# Editing a nanobody against a bacterial four helix bundle protein

The target was a bacterial four helix bundle protein: MGTIKRFEEIEGWQTARELTRLVYALSKEGEFSRDFGLCNQMRRAAVSIMSNIAEGFESRTQRLFIEFLGRARGSAGELSSQAYVALDAGYIHQSQFTQLFDLCQKCSRQITGFMAYLKTYPDQNRLREDEGDYRID

The starting nanobody, numbered sequentially along its chain, was: QVQLQESGGGLVQAGGSLRLSCTTSGFIFRNYSGSWFRQAPGEEREFVGRINARRDSTRYADSVKGRFTISRDNAKNTFYLQMNSLKTEDTAVYYCAAFRRRTLTVYWGQGTQVTVSS

Structure prediction before any mutation:
Amino acid sequence: MGTIKRFEEIEGWQTARELTRLVYALSKEGEFSRDFGLCNQMRRAAVSIMSNIAEGFESRTQRLFIEFLGRARGSAGELSSQAYVALDAGYIHQSQFTQLFDLCQKCSRQITGFMAYLKTYPDQNRLREDEGDYRID
Amino acid sequence: QVQLQESGGGLVQAGGSLRLSCTTSGFIFRNYSGSWFRQAPGEEREFVGRINARRDSTRYADSVKGRFTISRDNAKNTFYLQMNSLKTEDTAVYYCAAFRRRTLTVYWGQGTQVTVSS
């Protein structure tokens, strides 16, 4: 009905999944794939966005959800910084960088906006029950 | 492409009234609840009130109950905040937010300044 039941429905998670697919696709090719250090860092950062959003959703409290969302946002920032390293090393060209960076920014905006919304809401249980808005658990 | 634009802010004397508008585009308006938040200098952003997507449920912070009224016009894709009996404590930047429960999607406006002078 209107209640979110699975973390896969979360818009920020869907963006993070798209981002992770892109990171893996780019890092499988050419000299990029042979830079094991950068590949591992970027793949870890991308996966961490997804896992932190999912873990936050599965937590029992809104305060924990906000904490995990903060970690996810941090990983999106980390990945966006690493995208510059991939560009400067010549592993991806400008159009690939723009695609990757824009997805990081989109994901970060989605997470940040939702965190701000959650932080300022005065009645978390009432949000779940009366308004058709997000329900934690 | 998504836009929320607040308007109607300004300077008003205590006891006066203002009506804020939040005009939206780029999403299916009737699927979103609308909320107003405010932030005074040096303070945390605070909840003011909400109108759900069905229009038959509103909720207000205790500090504004009886003075502020939230409404929506689905034909104009606009949320409103009617502010009556304004106090100097109501001075803040007012933000609208649209929220969709199904995807946990939030869009924020840029804010409009309300200044209440004594």

All structures and changes in binding described here were computed, and none was measured.

## CDR3 and the surface around target Phe114 and Tyr117

In the first step, Arg30Ser, Phe99Leu and Arg101Ser together gave a predicted affinity far below that of the starting design, which served as the reference. In the binder's CDR3, Phe99 had rested against target Phe114 and Tyr117, and Arg101 against target Thr3, Asp133 and Tyr134. Arg30 in CDR1 had no lasting contact. The variant could not be placed reliably on the target, so its new contacts were unknown. Leucine may have covered the two target rings less well than phenylalanine, but its effect could not be separated from the other edits.

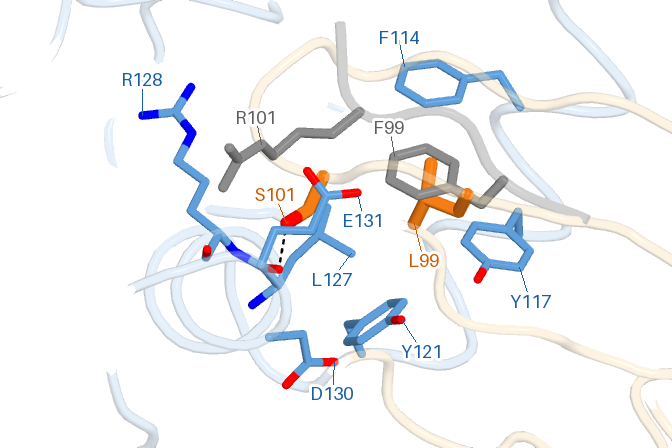
Arg101Ser and Phe99Leu near target Phe114, Tyr117, Tyr121 and Arg128, with old side chains in gray, new ones in orange and target residues in blue. Dashes in these pictures mark polar contacts in a single prediction; the description keeps to bonds found in a majority of the models.

When Arg50Lys and Val106Thr were introduced into the reference, predicted binding weakened sharply. Arg50 in CDR2 had leaned on target Tyr121, hydrogen bonded to it and formed a salt bridge with target Asp133. Val106 in CDR3 had fitted against target Gly113, Phe114 and Tyr117. No dependable complex emerged, but both edits were less conservative than they looked. Lysine keeps the charge without arginine's flat, hydrogen bonding head, and threonine keeps valine's shape while bringing a hydroxyl to a largely nonpolar patch.

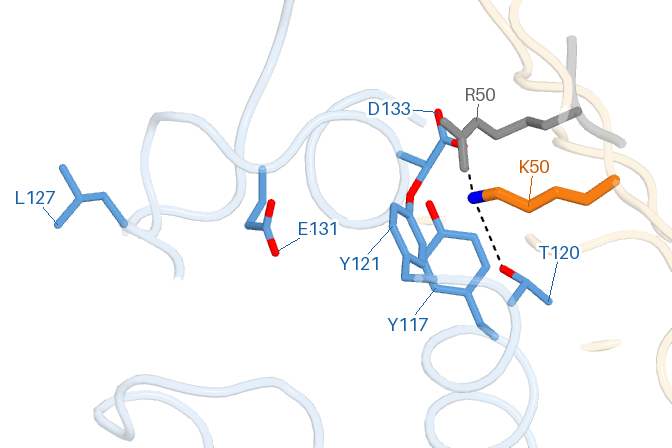
Arg50Lys beside target Tyr117, Tyr121 and Asp133.

The mutant carrying Arg59Leu and Leu104Ile looked like a large setback in predicted binding. Removing Arg59 from CDR2 might have relieved repulsion from nearby target Arg126, yet no net benefit appeared. Binder Leu104 had occupied a hydrophobic pocket formed by target Ile4, Ile10, Phe65 and Phe114. Isoleucine branches closer to the backbone and may have fitted that pocket poorly, although the variant's placement was too uncertain to show this.

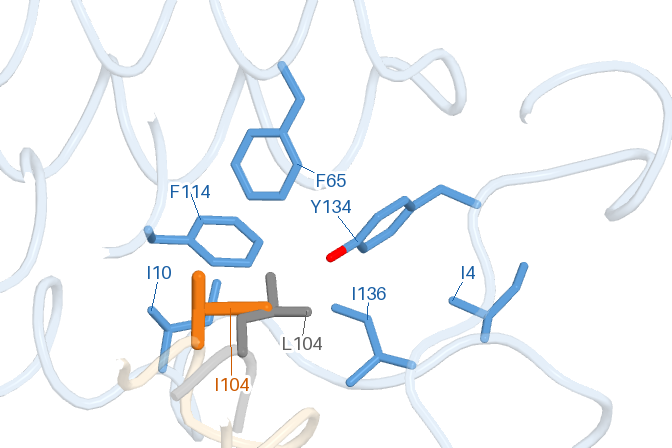
Leu104Ile among target Ile4, Ile10, Phe65 and Phe114.

Ser33Thr with Phe99Ile weakened predicted binding to the target. Ser33 in CDR1 had only grazed target Tyr117 and Asp133, whereas binder Phe99 had lain against target Phe114 and Tyr117. The new side chains could not be located with confidence. As in the first step, an aliphatic group had replaced the ring at position 99, suggesting that hydrophobicity alone was not enough there.

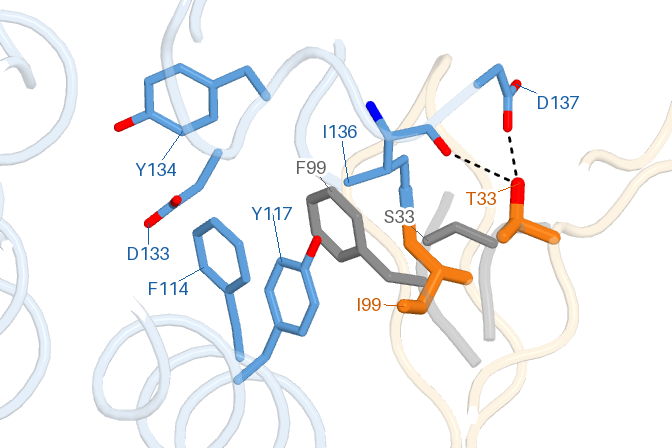
Phe99Ile and Ser33Thr near target Phe114, Tyr117 and Asp133.

## CDR3 along the target's N-terminal segment

Introduced into the binder, Arg101Gly, Thr105Pro and Tyr107Phe gave a severely compromised computed affinity and no trustworthy binding geometry. Binder Thr105 had touched target Glu11 and hydrogen bonded to it, while binder Tyr107 had merely brushed the same residue. Proline has neither a hydroxyl nor a backbone NH to offer a carboxylate. Glycine at 101 also removed the side chain that had met target Thr3, Asp133 and Tyr134, and may have loosened the loop.

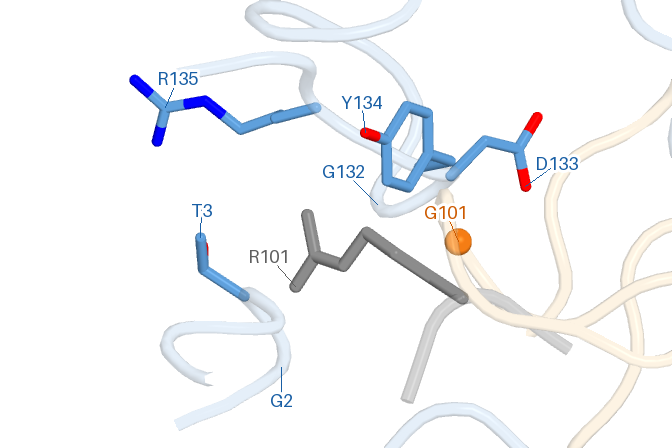
Arg101Gly, overlaid on the reference complex, near target Thr3, Asp133 and Tyr134.

When Ser35Ile, Arg55Gly and Arg101Pro were introduced, predicted binding improved, and this variant became the reference. Binder Pro101 gave up arginine's contacts with target Thr3, Asp133 and Tyr134, settling against target Gly2 and forming a backbone hydrogen bond with target Ile4. Its neighbor Arg102 gained another with target Gly2. Proline restricts backbone rotation, so it may have held CDR3 in a shape suited to pairing with the target's N-terminal segment.

In CDR1, Ile35 pressed on target Tyr117, which serine had scarcely reached, while the binder's framework residue Phe37 lost its contact with that ring. Position 55 in CDR2 had no stable partner before or after. All three edits were carried forward, and none could be credited alone.

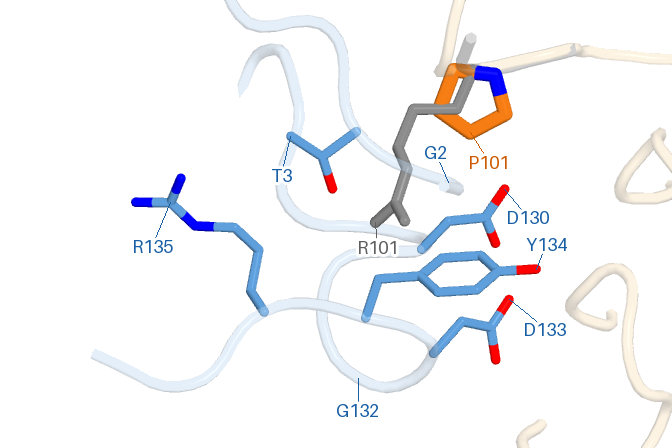
Arg101Pro near target Gly2, Thr3, Asp133 and Tyr134.

The mutant with Arg30Ser and Pro101Arg looked far weaker than the new reference in the predictions, and its position on the target was unresolved. Binder Arg30 had again been without a consistent contact, whereas Pro101 had engaged target Gly2 and Ile4. Losing the proline was therefore the likelier cause, though an indirect effect of Ser30 remained possible.

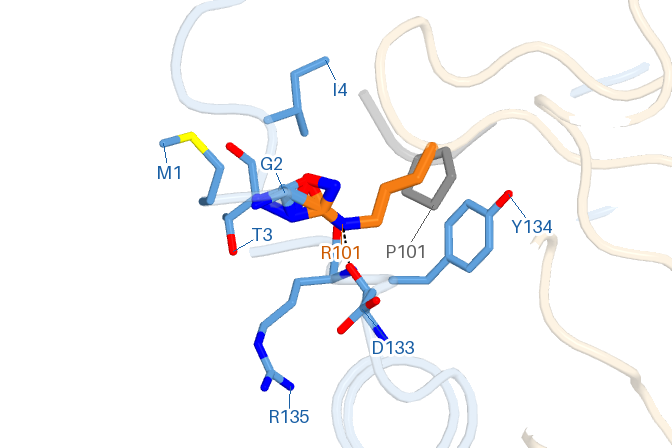
Pro101Arg near target Gly2, Thr3, Ile4 and Asp133.

Arg54Tyr with Pro101Arg weakened modelled binding, and the binder shifted on the target. Arg101 lacked proline's contacts with target Gly2 and Ile4. It instead lay against target Leu127 and Arg128 and hydrogen bonded to the Leu127 backbone. In CDR2, Arg54 had skimmed target Asp133, and Tyr54 found no steady partner. The arginine's new contacts apparently did not make up for what was lost.

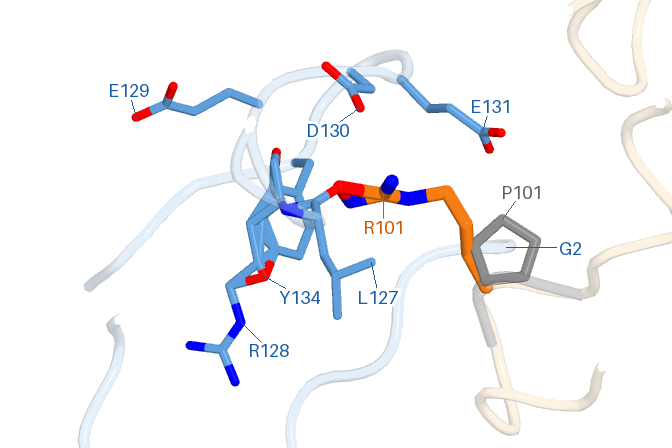
Pro101Arg with target Gly2, Leu127 and Arg128.

Introduced together, Asn52Lys, Arg54Val and Thr105Tyr gave a much lower predicted affinity. The two CDR2 positions had offered little contact, just the glancing approach of Arg54 to target Asp133. Binder Thr105, however, had hydrogen bonded to target Glu11. Tyrosine carries its hydroxyl much farther from the backbone and may have been unable to keep that bond, but there was no reliable complex to check.

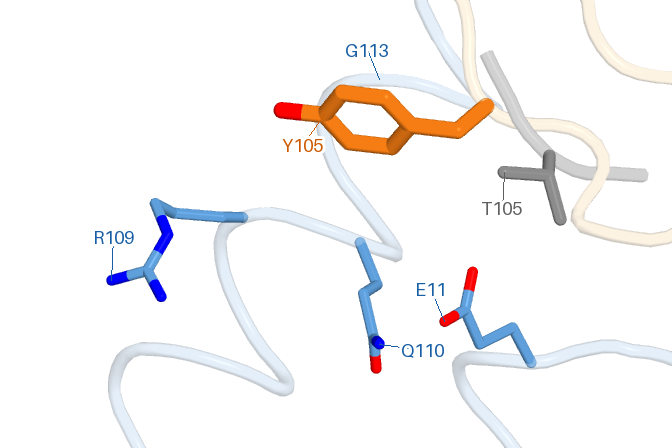
Thr105Tyr near target Glu11, Arg109, Gln110 and Gly113.

When Ile35Leu and Pro101Val were introduced, computed binding fell steeply and no convincing arrangement remained. Binder Ile35 had contacted target Tyr117, and Pro101 had met target Gly2 and Ile4. Valine resembles proline in size and is also nonpolar, but lacks the ring that constrains the backbone. The result fitted a conformational role for Pro101, although the altered branching at 35 could also have mattered.

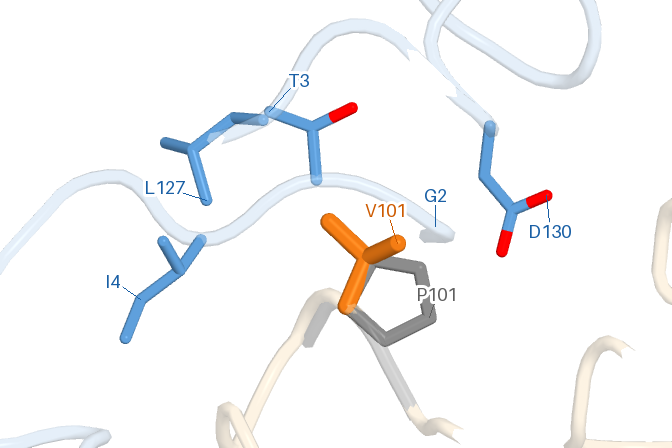
Pro101Val, overlaid on the reference complex, beside target Gly2, Thr3 and Ile4.

## The hydrophobic pocket and the neighboring CDR1 and CDR2 positions

The mutant combining Ser33Arg, Arg50Asn and Leu104Asn looked like a major loss in predicted affinity. In the reference, binder Ser33 had no regular contact, Arg50 formed a salt bridge with target Glu129, and Leu104 sat among target Ile4, Ile10, Phe65 and Phe114. The new contacts could not be established. Asparagine at 50 would forfeit the charge pairing, and at 104 it would bring an amide among side chains that offer no hydrogen bonds.

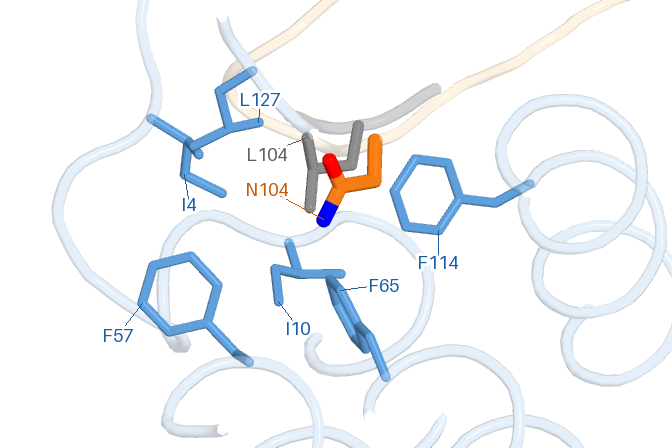
Leu104Asn, overlaid on the reference complex, among target Ile4, Ile10, Phe65 and Phe114.

Arg50His, Pro101Thr and Leu104Phe greatly weakened predicted binding and left the binder's placement in doubt. Histidine is shorter than arginine and mostly neutral, making it an unlikely salt bridge partner for target Glu129. Threonine removed proline's constraint beside target Gly2 and Ile4, and phenylalanine may have been too bulky for the leucine's pocket. Any of these could have accounted for the loss.

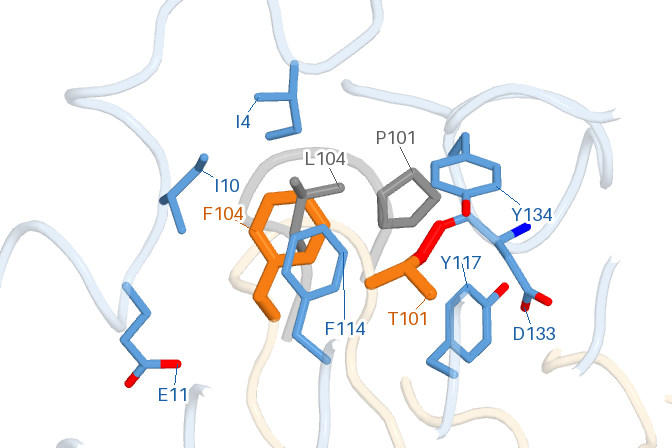
Leu104Phe and Pro101Thr near target Ile4, Ile10 and Phe114.

Introduced into the reference, Ser33Ile, Phe99Tyr and Thr105Val gave a far poorer modelled affinity, with no well-defined complex. Valine matches threonine's shape but lacks the hydroxyl suited to target Glu11. Tyrosine added a hydroxyl to the ring that had rested on target Phe114 and Tyr117, and isoleucine added bulk where binder Ser33 had no firm contact. A polar group may thus have been lost where it helped and gained where it did not.

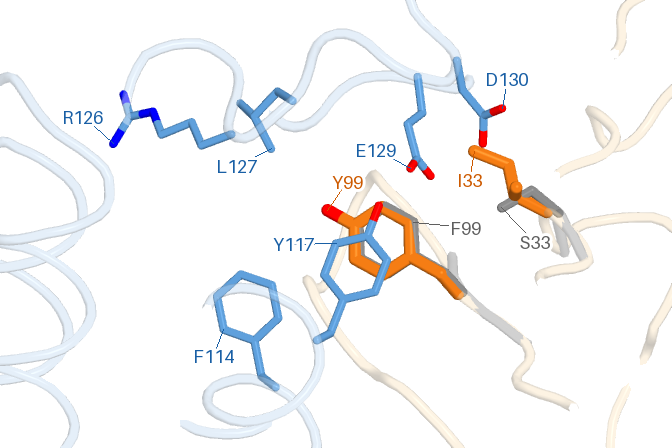
Phe99Tyr and Ser33Ile, overlaid on the reference complex, near target Phe114 and Tyr117.

When Ser33Lys and Pro101Lys were introduced, binding was predicted to weaken greatly. Binder Ser33 had no persistent contact to lose, but Pro101 had paired with the backbone of target Ile4 and touched target Gly2. Neither lysine could be positioned reliably. Although the target's C-terminal tail is rich in acidic residues, added positive charge seemed no substitute for the proline.

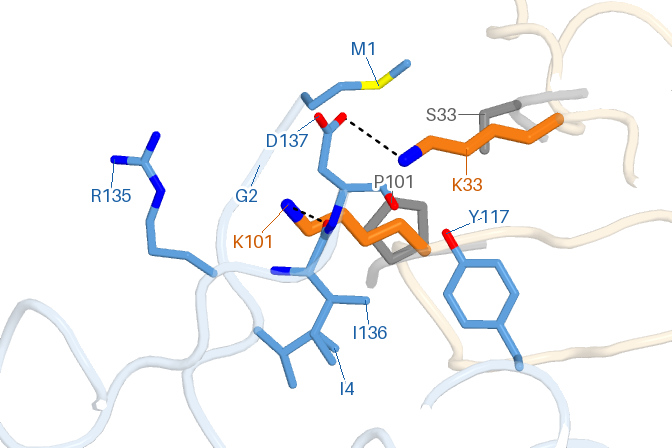
Pro101Lys and Ser33Lys near target Gly2, Ile4, Tyr117 and Asp137.

Ile35Ser with Arg54Ser greatly strengthened predicted binding, and the variant became the reference. Back at its starting identity, binder Ser35 only grazed target Tyr117, and Ser54 lost arginine's faint contact with target Asp133. The gains appeared elsewhere as the binder shifted: its Phe37 and Ala97 came against target Tyr117, and its Pro101 against target Thr3. Isoleucine may have propped the surfaces apart, so that a smaller residue let its neighbors close in. The contacts did not explain any contribution from Ser54.

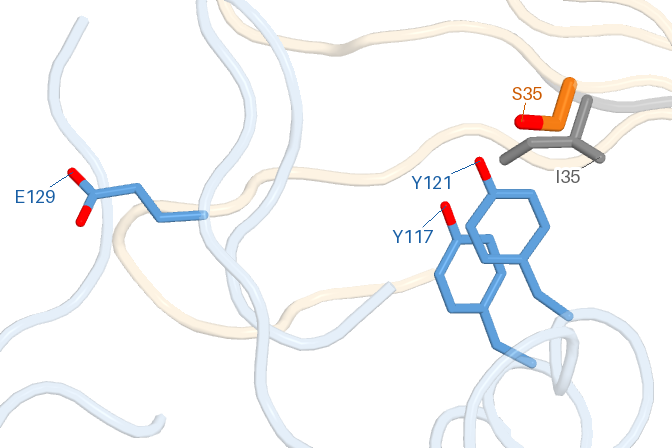
Ile35Ser near target Tyr117, Tyr121 and Glu129.

The mutant with Ala97Ser and Leu104Lys looked far worse than this reference in predicted binding and gave no credible complex. Binder Ala97 had touched target Tyr117, and the pocket around Leu104 now included target Ile136 alongside Ile4, Ile10, Phe65 and Phe114. Burying a charged lysine there would probably have been costly, and serine would have made a small nonpolar contact more polar. Neither edit was kept.

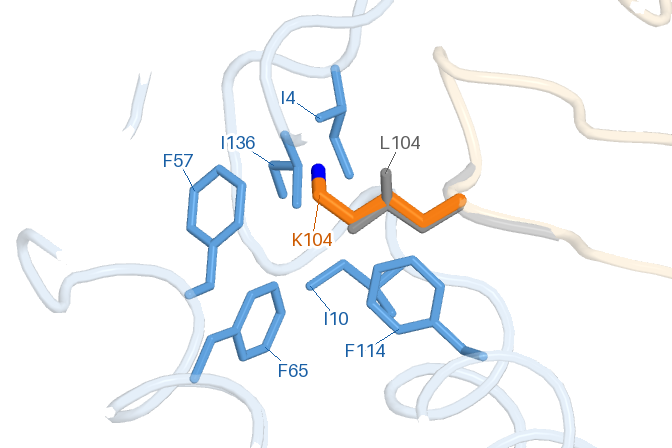
Leu104Lys, overlaid on the reference complex, among target Ile4, Ile10, Phe65, Phe114 and Ile136.

## The whole interface

The best design carried Arg54Ser, Arg55Gly and Arg101Pro and was predicted to bind far better than the start, with a confidently modelled interface: QVQLQESGGGLVQAGGSLRLSCTTSGFIFRNYSGSWFRQAPGEEREFVGRINASGDSTRYADSVKGRFTISRDNAKNTFYLQMNSLKTEDTAVYYCAAFRPRTLTVYWGQGTQVTVSS

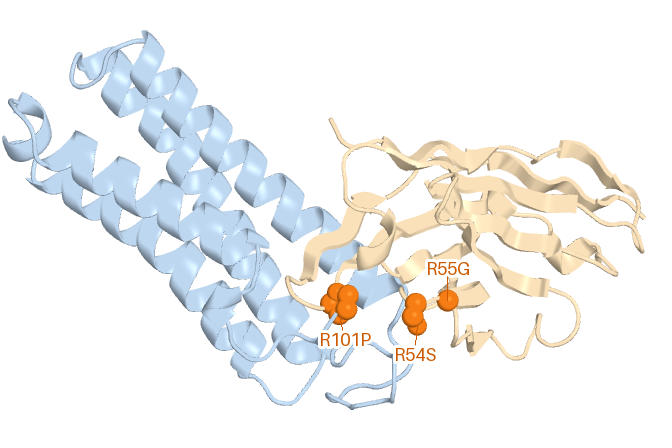
The whole final complex, with the target in pale blue, the binder in pale orange and the side chains that differ from the start as orange spheres.

The predictions favored a binder that wrapped the target helix bearing Gly113, Phe114 and Tyr117 in nonpolar side chains: aromatic Phe37, Phe99 and Trp108, with compact Ala97 and Val106. Binder Trp108 also hydrogen bonded to the backbone of target Gly113, and Leu104 filled the adjoining hydrophobic pocket.

Around this core, they favored proline at binder position 101, whose backbone paired with target Ile4, and a short hydroxyl-bearing side chain at 105 for target Glu11, which also paired with the backbone of binder Thr103. Arginine at 50 held target Tyr121 and reached the acidic tail, at Asp137 in the best design. Small residues suited binder positions 35, 54 and 55.

Because every step combined edits, the cautions remained inferences. The predictions disfavored variants that replaced Phe99 or Pro101, changed the shape or polarity of Leu104, made Ala97 or Val106 polar, or gave up Thr105 or Arg50, even when the substitute looked chemically similar.